The target is a DUF1735 domain-containing protein from Mucilaginibacter.

Target sequence: MKKLVYLILLSTALLSASCSKKPICCVLPPPVLVAAQKNGVAWELPIIKSTRSSTNDIFISTVGPQLLNTAKDSLSINLTYTGIGSYTPSNANVSYTAFTNGVKTTYELDPSFENTINITSFAVLHNGATTNPDPTEMTATFNLRFTNPDHTTTVSLLNGKFTAYLSN

Starting minibinder: NKSFLSKEERLELLNDILERIQAEHQNAKAMVLRAGHKGEISGEESDILLNALEEFMKDAEKLYKKLVKEVQDEN

Predicted structure:
């Protein structure tokens, strides 16, 4: 039991110490997160899972293991990569959920809005490792609007951007 | 009147801790991948660091699952 507590604390401390407080723009890659303006307010979520299948199905998720309801938003993107450029609801599936007063609400894309995801780069990141496969680095921007099922609440995620490291 | 966290609150705390560890793991992994790509570290060093990061993450997930089970099994 005490060893288990030490593992959690040690992991947090080691990971935090490994992540320097240096400005990200200088010597470090951008953090692995989704950033946007949510209803006009700065908003960020960490990317927890990002994968590329052998058939180029791309999955991006800000959701980790979910044993309980979380009090946090989540954004998930599922699309098949067919090239640099724009993706719309006809060829990309997007899910947004949030909690209101402890109740999880799954939002729908607002069809009256021009919902887009724009993949701006997509390339295998060669790093010289031999036992770890090279991931694909993907950058994207997006503009998305969601409504709850009743159409009484709107969530706009505008000027969204992320860089993801897609594992196989 | 110091209250203990409820079972549900303790499970939520454990989940929040794991999610934070997962986010920092992704950030650390990106740092290694980019350093290897820029040639700042060798491919051998990249493998060592990536394997170490993965081992830490596996251990954190095991501990999380064990602690969650212990809380869930309480009466």
């Amino acid at each position: 039991m005490k060893k288990l507590v030490y593992l959690i604390l040690l992991s947090t401390a080691l990971l935090s110490a490994s992540c320097s407080k240096k400005p990200i723009c200088c010597v470090l890659p951008p953090p692995v997160l989704v950033a946007a303006q949510k209803n006009g307010v700065a908003w960020e979520l960490p990317i927890i899972k990002s994968t590329r299948s052998s058939t180029n199905d791309i999955f991006i998720s800000t959701v980790g293991p979910q044993l309980l309801n979380t009090a946090k938003d989540s954004l998930s993107i599922n699309l098949t990569y067919t090239g640099i450029g724009s993706y719309t609801p006809s060829n990309a599936n997007v899910s947004y959920t949030a909690f209101t007063n402890g109740v999880k609400t799954t939002y729908e894309l607002d069809p009256s809005f021009e919902n887009t995801i724009n993949i701006t780069s997509f390339a295998v990141l060669h790093n010289g490792a031999t036992t770890n496969p090279d991931p694909t680095e993907m950058t994207a921007t997006f503009n998305l609007r969601f409504t709850n099922p009743d159409h009484t609440t709107t969530v706009s995620l505008l000027n969204g951007k992320f860089t993801a490291y897609l594992s196989n | 009147n110091k209250s203990f966290l409820s079972k549900e609150e303790r499970l939520e705390l454990l989940n929040d801790i794991l999610e934070r560890i997962q986010a920092e793991h992704q950030n650390a992994k990106a740092m290694v991948l980019r350093a290897g790509h820029k040639g700042e570290i060798s491919g051998e060093e990249s493998d060592i660091l990536l394997n170490a990061l993965e081992e830490f993450m596996k251990d954190a997930e095991k501990l999380y699952k064990k602690l969650v089970k212990e809380v869930q099994d309480e009466n």

Every structure and effect described here comes from a computer prediction, not a measurement.

## Variant 1: E12Q

E12Q, in the binder's first helix, is predicted to be beneficial. The glutamate only grazes target L68 and A71, and the glutamine is just as loosely placed, near N69 and A71. Binder E19 meanwhile trades its hydrogen bond with target Q66 for one with T70. These small changes don't clearly explain the gain, but the variant becomes the reference.

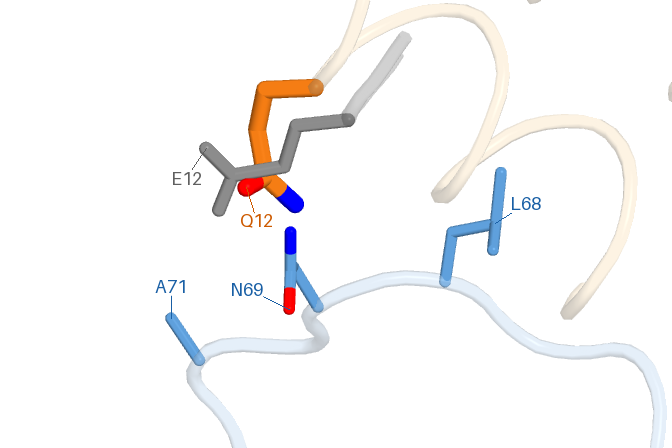
E12Q near target L68, N69 and A71, with the old side chain in gray, the new one in orange and target residues in blue. Here and below, any dashes link polar atoms that lie close in one sampled model; the text follows the consensus of the predictions, so the two can differ.

## Variant 2: L33W

Swapping L33 for tryptophan brings a predicted gain. Both side chains rest against target P135 and Y165 from the first helix. Proline and tyrosine rings are good partners for an aromatic group, so the broad indole probably covers the same patch more fully. L33W is carried forward.

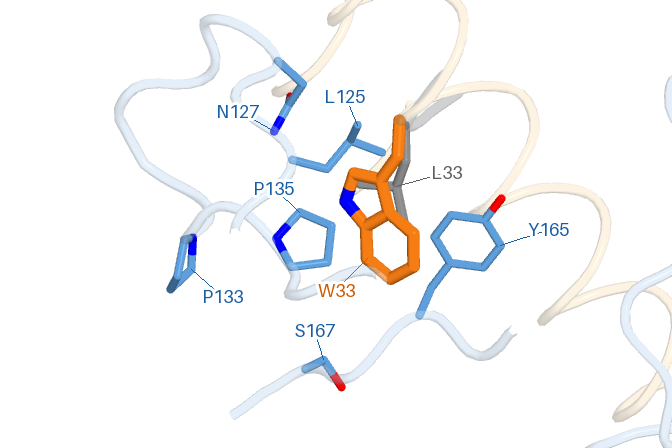
L33W with target L125, N127, P133, P135, Y165 and S167.

## Variant 3: N27Q

N27Q is predicted to be neutral. The binder's asparagine touches target P31 and hydrogen-bonds to the backbone of V32. The longer glutamine loses the proline contact but keeps the bond, which suggests that either amide can serve here. The reference retains N27.

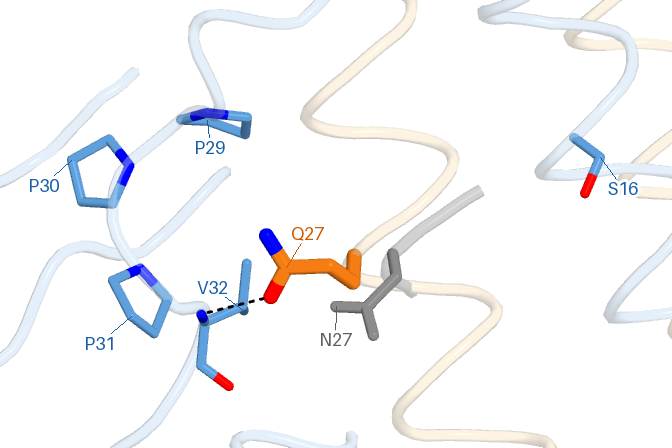
N27Q beside target P29, P30, P31 and V32.

## Variant 4: E24D

By the model, E24D leaves the binder about as likely to bind. The first-helix glutamate lies against target T12 and hydrogen-bonds to S16, while the shorter aspartate only brushes L14. The lost contacts appear to contribute little, and the reference is unchanged.

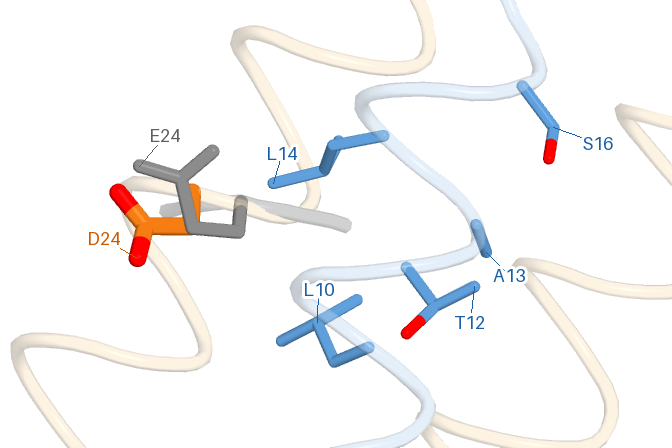
E24D with target T12, L14 and S16.

## Variant 5: F56M

In the binder's second helix, F56M is predicted to be tolerated. Phenylalanine leans on target L9, in the hydrophobic stretch near the N-terminus, whereas methionine makes only glancing contact with L10 and L14. An aromatic ring seems optional here, though the reference keeps it.

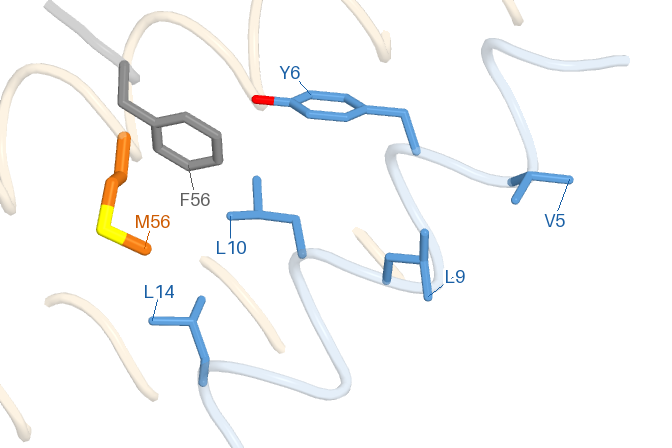
F56M near target L9, L10 and L14.

## Variant 6: S46L

S46L yields neither a predicted gain nor a loss. The second-helix serine hardly reaches target N127 and A129, and leucine settles against both. However, binder D47 next door stops nestling against target T130, so one contact may offset another. The swap is set aside.

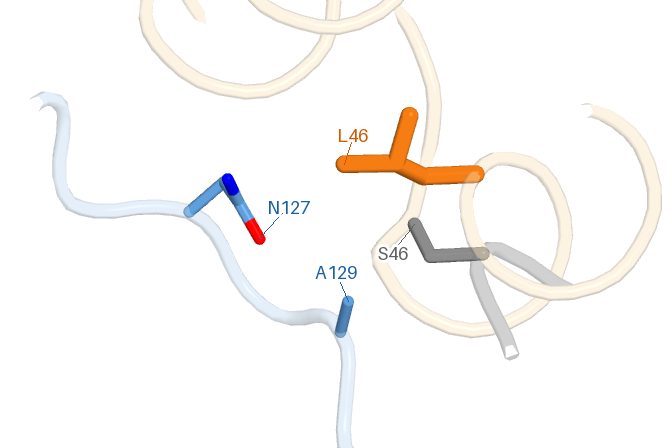
S46L facing target N127 and A129.

## Variant 7: M31I

The predicted effect of M31I is neutral. From the first helix, methionine spans target L28 and P29. The shorter, branched isoleucine reaches only P29, which binder R34 now touches too. Either nonpolar side chain appears adequate beside this proline, and M31 stays.

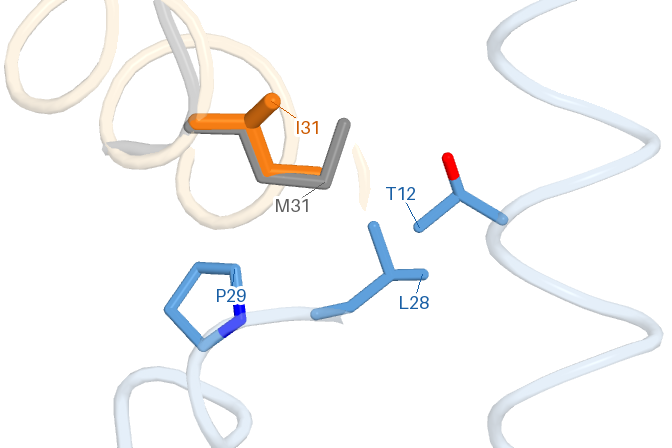
M31I with target L28 and P29.

## Variant 8: Q12E and S42T

Together, Q12E and S42T are predicted to be tolerated. In the current reference, Q12 sits against target T70, and the restored glutamate just skims L68. Binder loop position 42 makes no consistent target contact as serine or threonine, while binder S46 gains a hydrogen bond to target N127.

Undoing the first swap at no apparent cost weakens the case for glutamine, although S42T could be compensating. The reference stands.

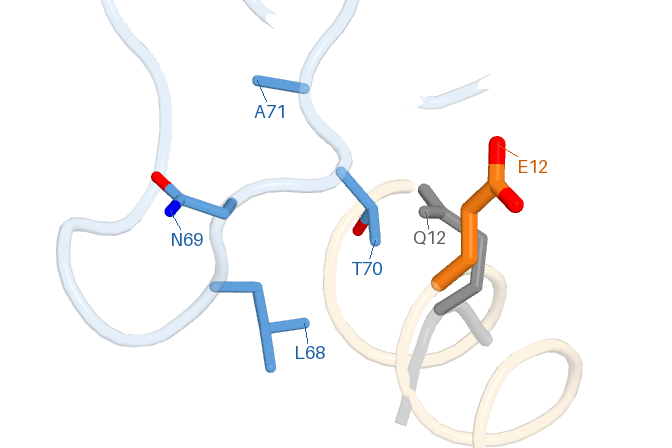
Q12E near target L68, N69, T70 and A71.

## Variant 9: D47L and F56Y

The pairing of D47L and F56Y is predicted to be damaging. D47, in the second helix, hydrogen-bonds to both the backbone and the side chains of target T130, T131 and N132. Leucine touches A129 and N132, but its side chain cannot form those bonds. At position 56, contact with target L9 gives way to a faint one with L7.

The binder also repositions, and its L50 and N51 lose their hold on target N132. Dismantling the polar network is the likely cause, although this variant alone cannot separate the swaps. Both are dropped.

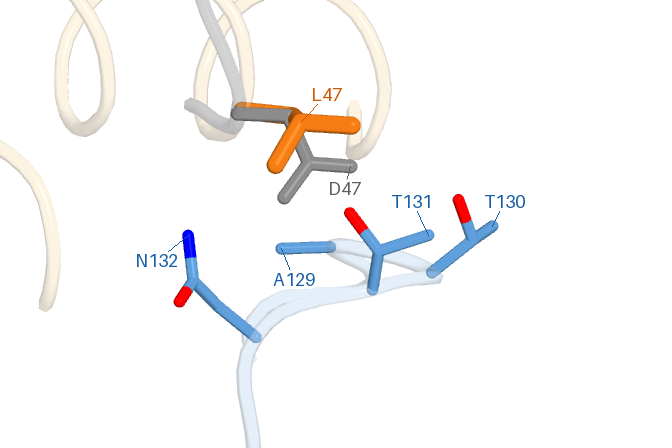
D47L at the target loop of A129, T130, T131 and N132.

## Variant 10: R34Y

R34Y is predicted to be neutral. The first-helix arginine lies along target Y165 and hydrogen-bonds to it. Tyrosine touches P29, L125, E137 and Y165, and bonds to E137 instead. Nearby, binder Q26 and N27 close in on target V32 and binder A30 meets P29, while N27 leaves P31.

Both large side chains offer a flat surface and a hydrogen-bond donor, which may make them interchangeable despite tyrosine's wider contact. R34 remains.

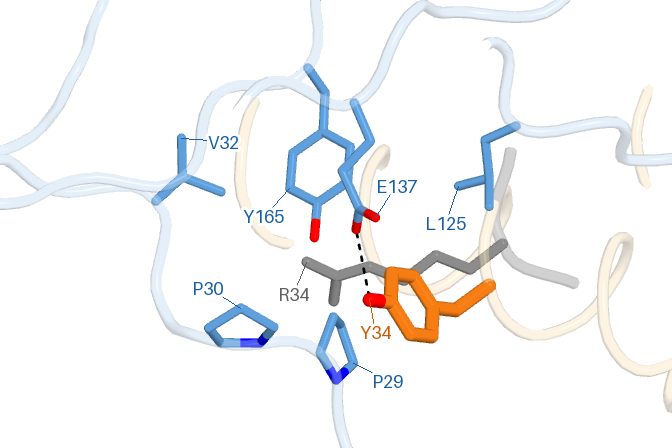
R34Y among target P29, L125, E137 and Y165.

## Variant 11: E24M and F56H

With E24M and F56H, the binder is about as likely to bind, by the model. Methionine gives up the glutamate's contacts with target T12 and S16 and merely grazes S11. Histidine leaves target L9 without finding a regular partner. The binder sits differently, and its D47 no longer rests on target T130. Contacts with the N-terminal stretch again look dispensable, and neither swap is kept.

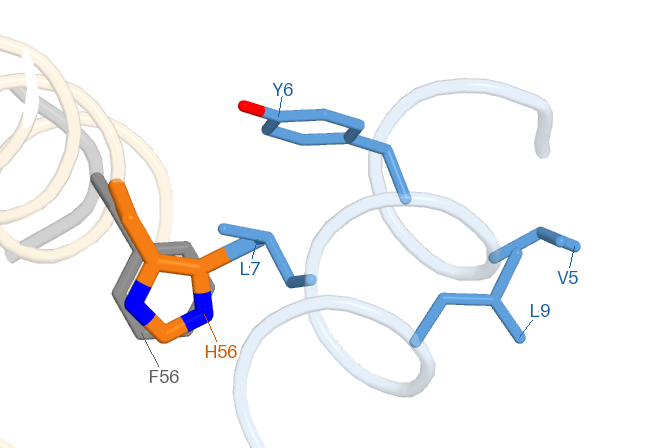
F56H near target V5, Y6, L7 and L9.

## Variant 12: I48L

The model finds the binder swap I48L neutral. Neither side chain engages the target consistently from this second-helix position, so little change is unsurprising. A new hydrogen bond elsewhere, from binder N15 to the backbone of target L68, brings no evident benefit. The reference holds.

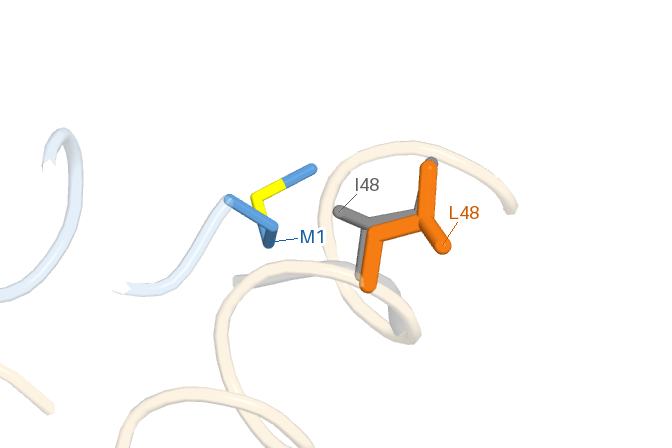
I48L with target M1.

## Variant 13: F56H

On its own, F56H is predicted to be tolerated. The binder's placement changes, and histidine rests on target L14 where phenylalanine met L9. That a more polar ring does as well, with a different partner, argues against a specific hydrophobic pocket. The reference keeps F56.

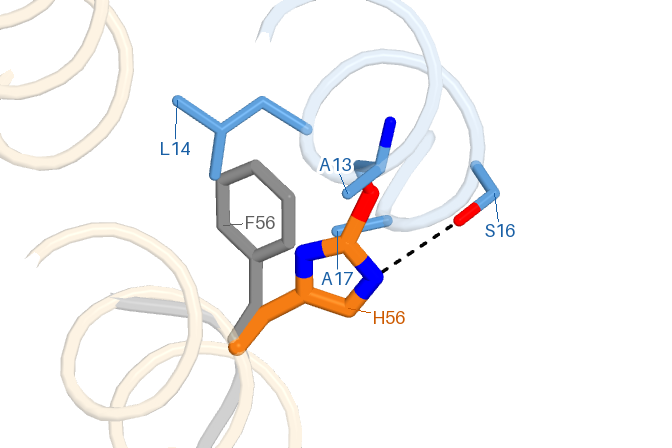
F56H near target A13, L14, S16 and A17, with the old binder laid onto the new pose.

## Variant 14: E55S and F56Y

Combining E55S with F56Y makes no appreciable predicted difference. Binder position 55 has no lasting target contact before or after, and tyrosine lies against target L10 and L14 instead of L9. Neither swap is adopted. Since tyrosine is accepted here, D47L looks even more like the source of the loss in variant 9.

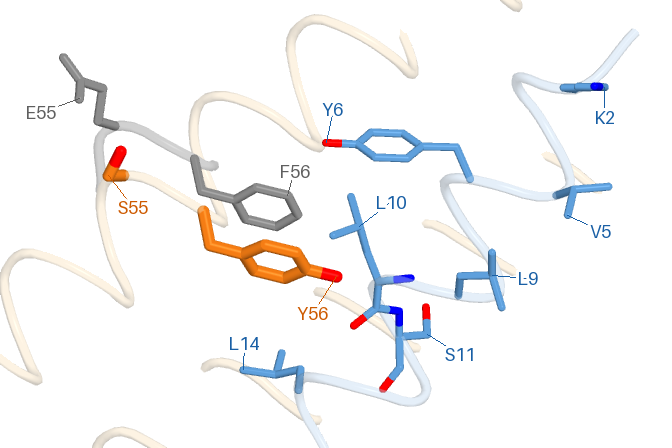
F56Y and E55S with target L9, L10 and L14.

## Variant 15: E19N and R20I

E19N and R20I, neighbors in the first helix, are together predicted to be advantageous. E19 touches target L67 and forms a salt bridge with K72, whereas the smaller, uncharged asparagine sits against V63. Position 20 has no persistent target contact as arginine or isoleucine.

The binder settles into a new position, where its D16 takes over the salt bridge to K72, its L5 meets target L68 and its W33 reaches target N127. Binder Q26 loses a hydrogen bond to the backbone of target I48. The gain may come from this overall fit, and neither swap can be credited alone. The pair enters the reference.

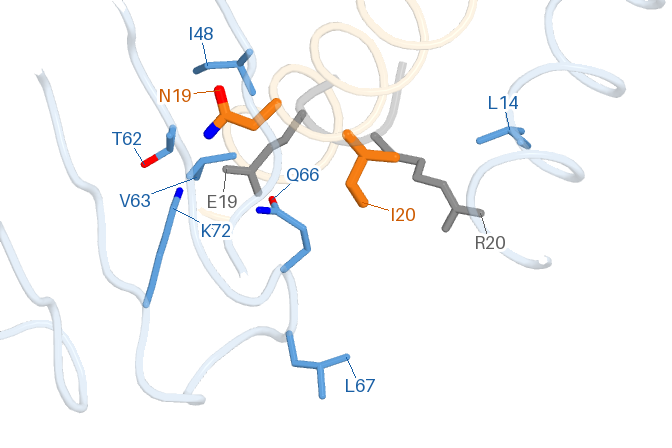
E19N and R20I with target V63, Q66, L67 and K72.

## Variant 16: D16N and A52I

D16N with A52I is predicted to be neutral. Asparagine replaces the salt bridge to target K72 with a hydrogen bond, and also touches Q66 and bonds to its backbone. Binder position 52 has no stable target contact either way, while binder S46 gains a hydrogen bond to target N127. Uncharged polar contacts seem able to stand in for the charge pair. The reference is unchanged.

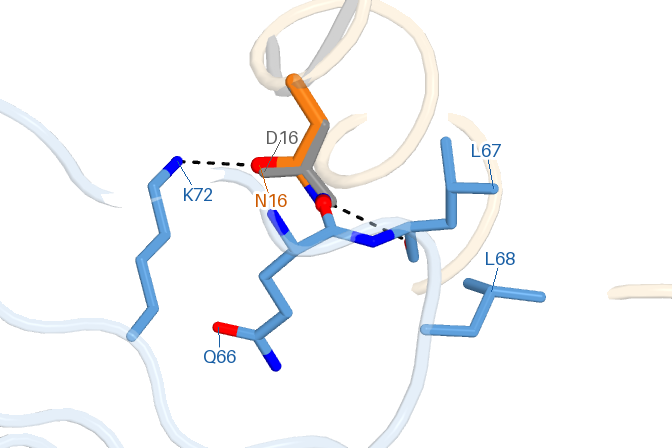
D16N beside target Q66, L67, L68 and K72.

## What this target wants

The best design is variant 15, carrying E12Q, L33W, E19N and R20I. Its interface is predicted with confidence, and by the model it is far more likely to bind than the starting design.

Final sequence: NKSFLSKEERLQLLNDILNIIQAEHQNAKAMVWRAGHKGEISGEESDILLNALEEFMKDAEKLYKKLVKEVQDEN

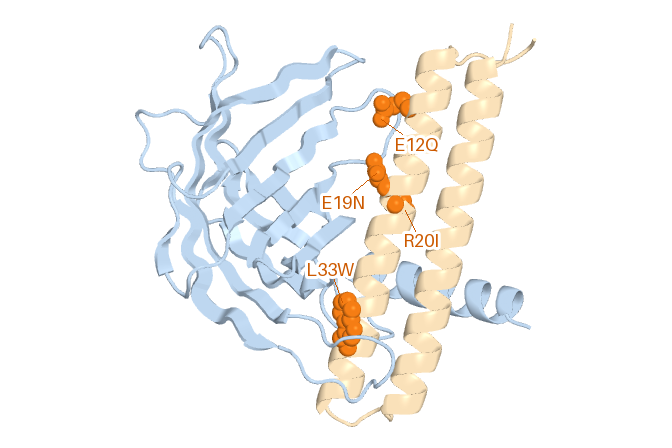
The final complex, with the target in pale blue, the binder in pale orange and side chains that differ from the start as orange spheres.

The predictions favor a large aromatic side chain at binder position 33, against target P135 and Y165, with arginine or tyrosine beside it at 34. They also favor keeping aspartate at 47 to hydrogen-bond with the target's T130–N132 loop, supported by binder L50 and N51. Binder H37 contacts target L125 and H126 nearby, though its importance is untested.

Along the first helix, the model accepts either amide at 27 for the backbone of target V32, and methionine or isoleucine at 31 for target P29. It favors N19 and I20 as a pair, with an acid or amide at 16 facing target K72. Its preference for glutamine at 12 is less certain.

The swaps at binder positions 24 and 56, which face the target's N-terminal stretch, bring no predicted gain, and neither do the extra contacts made at 34 and 46. The main thing to avoid appears to be a hydrophobic replacement for D47, where the target's polar loop offers hydrogen bonds.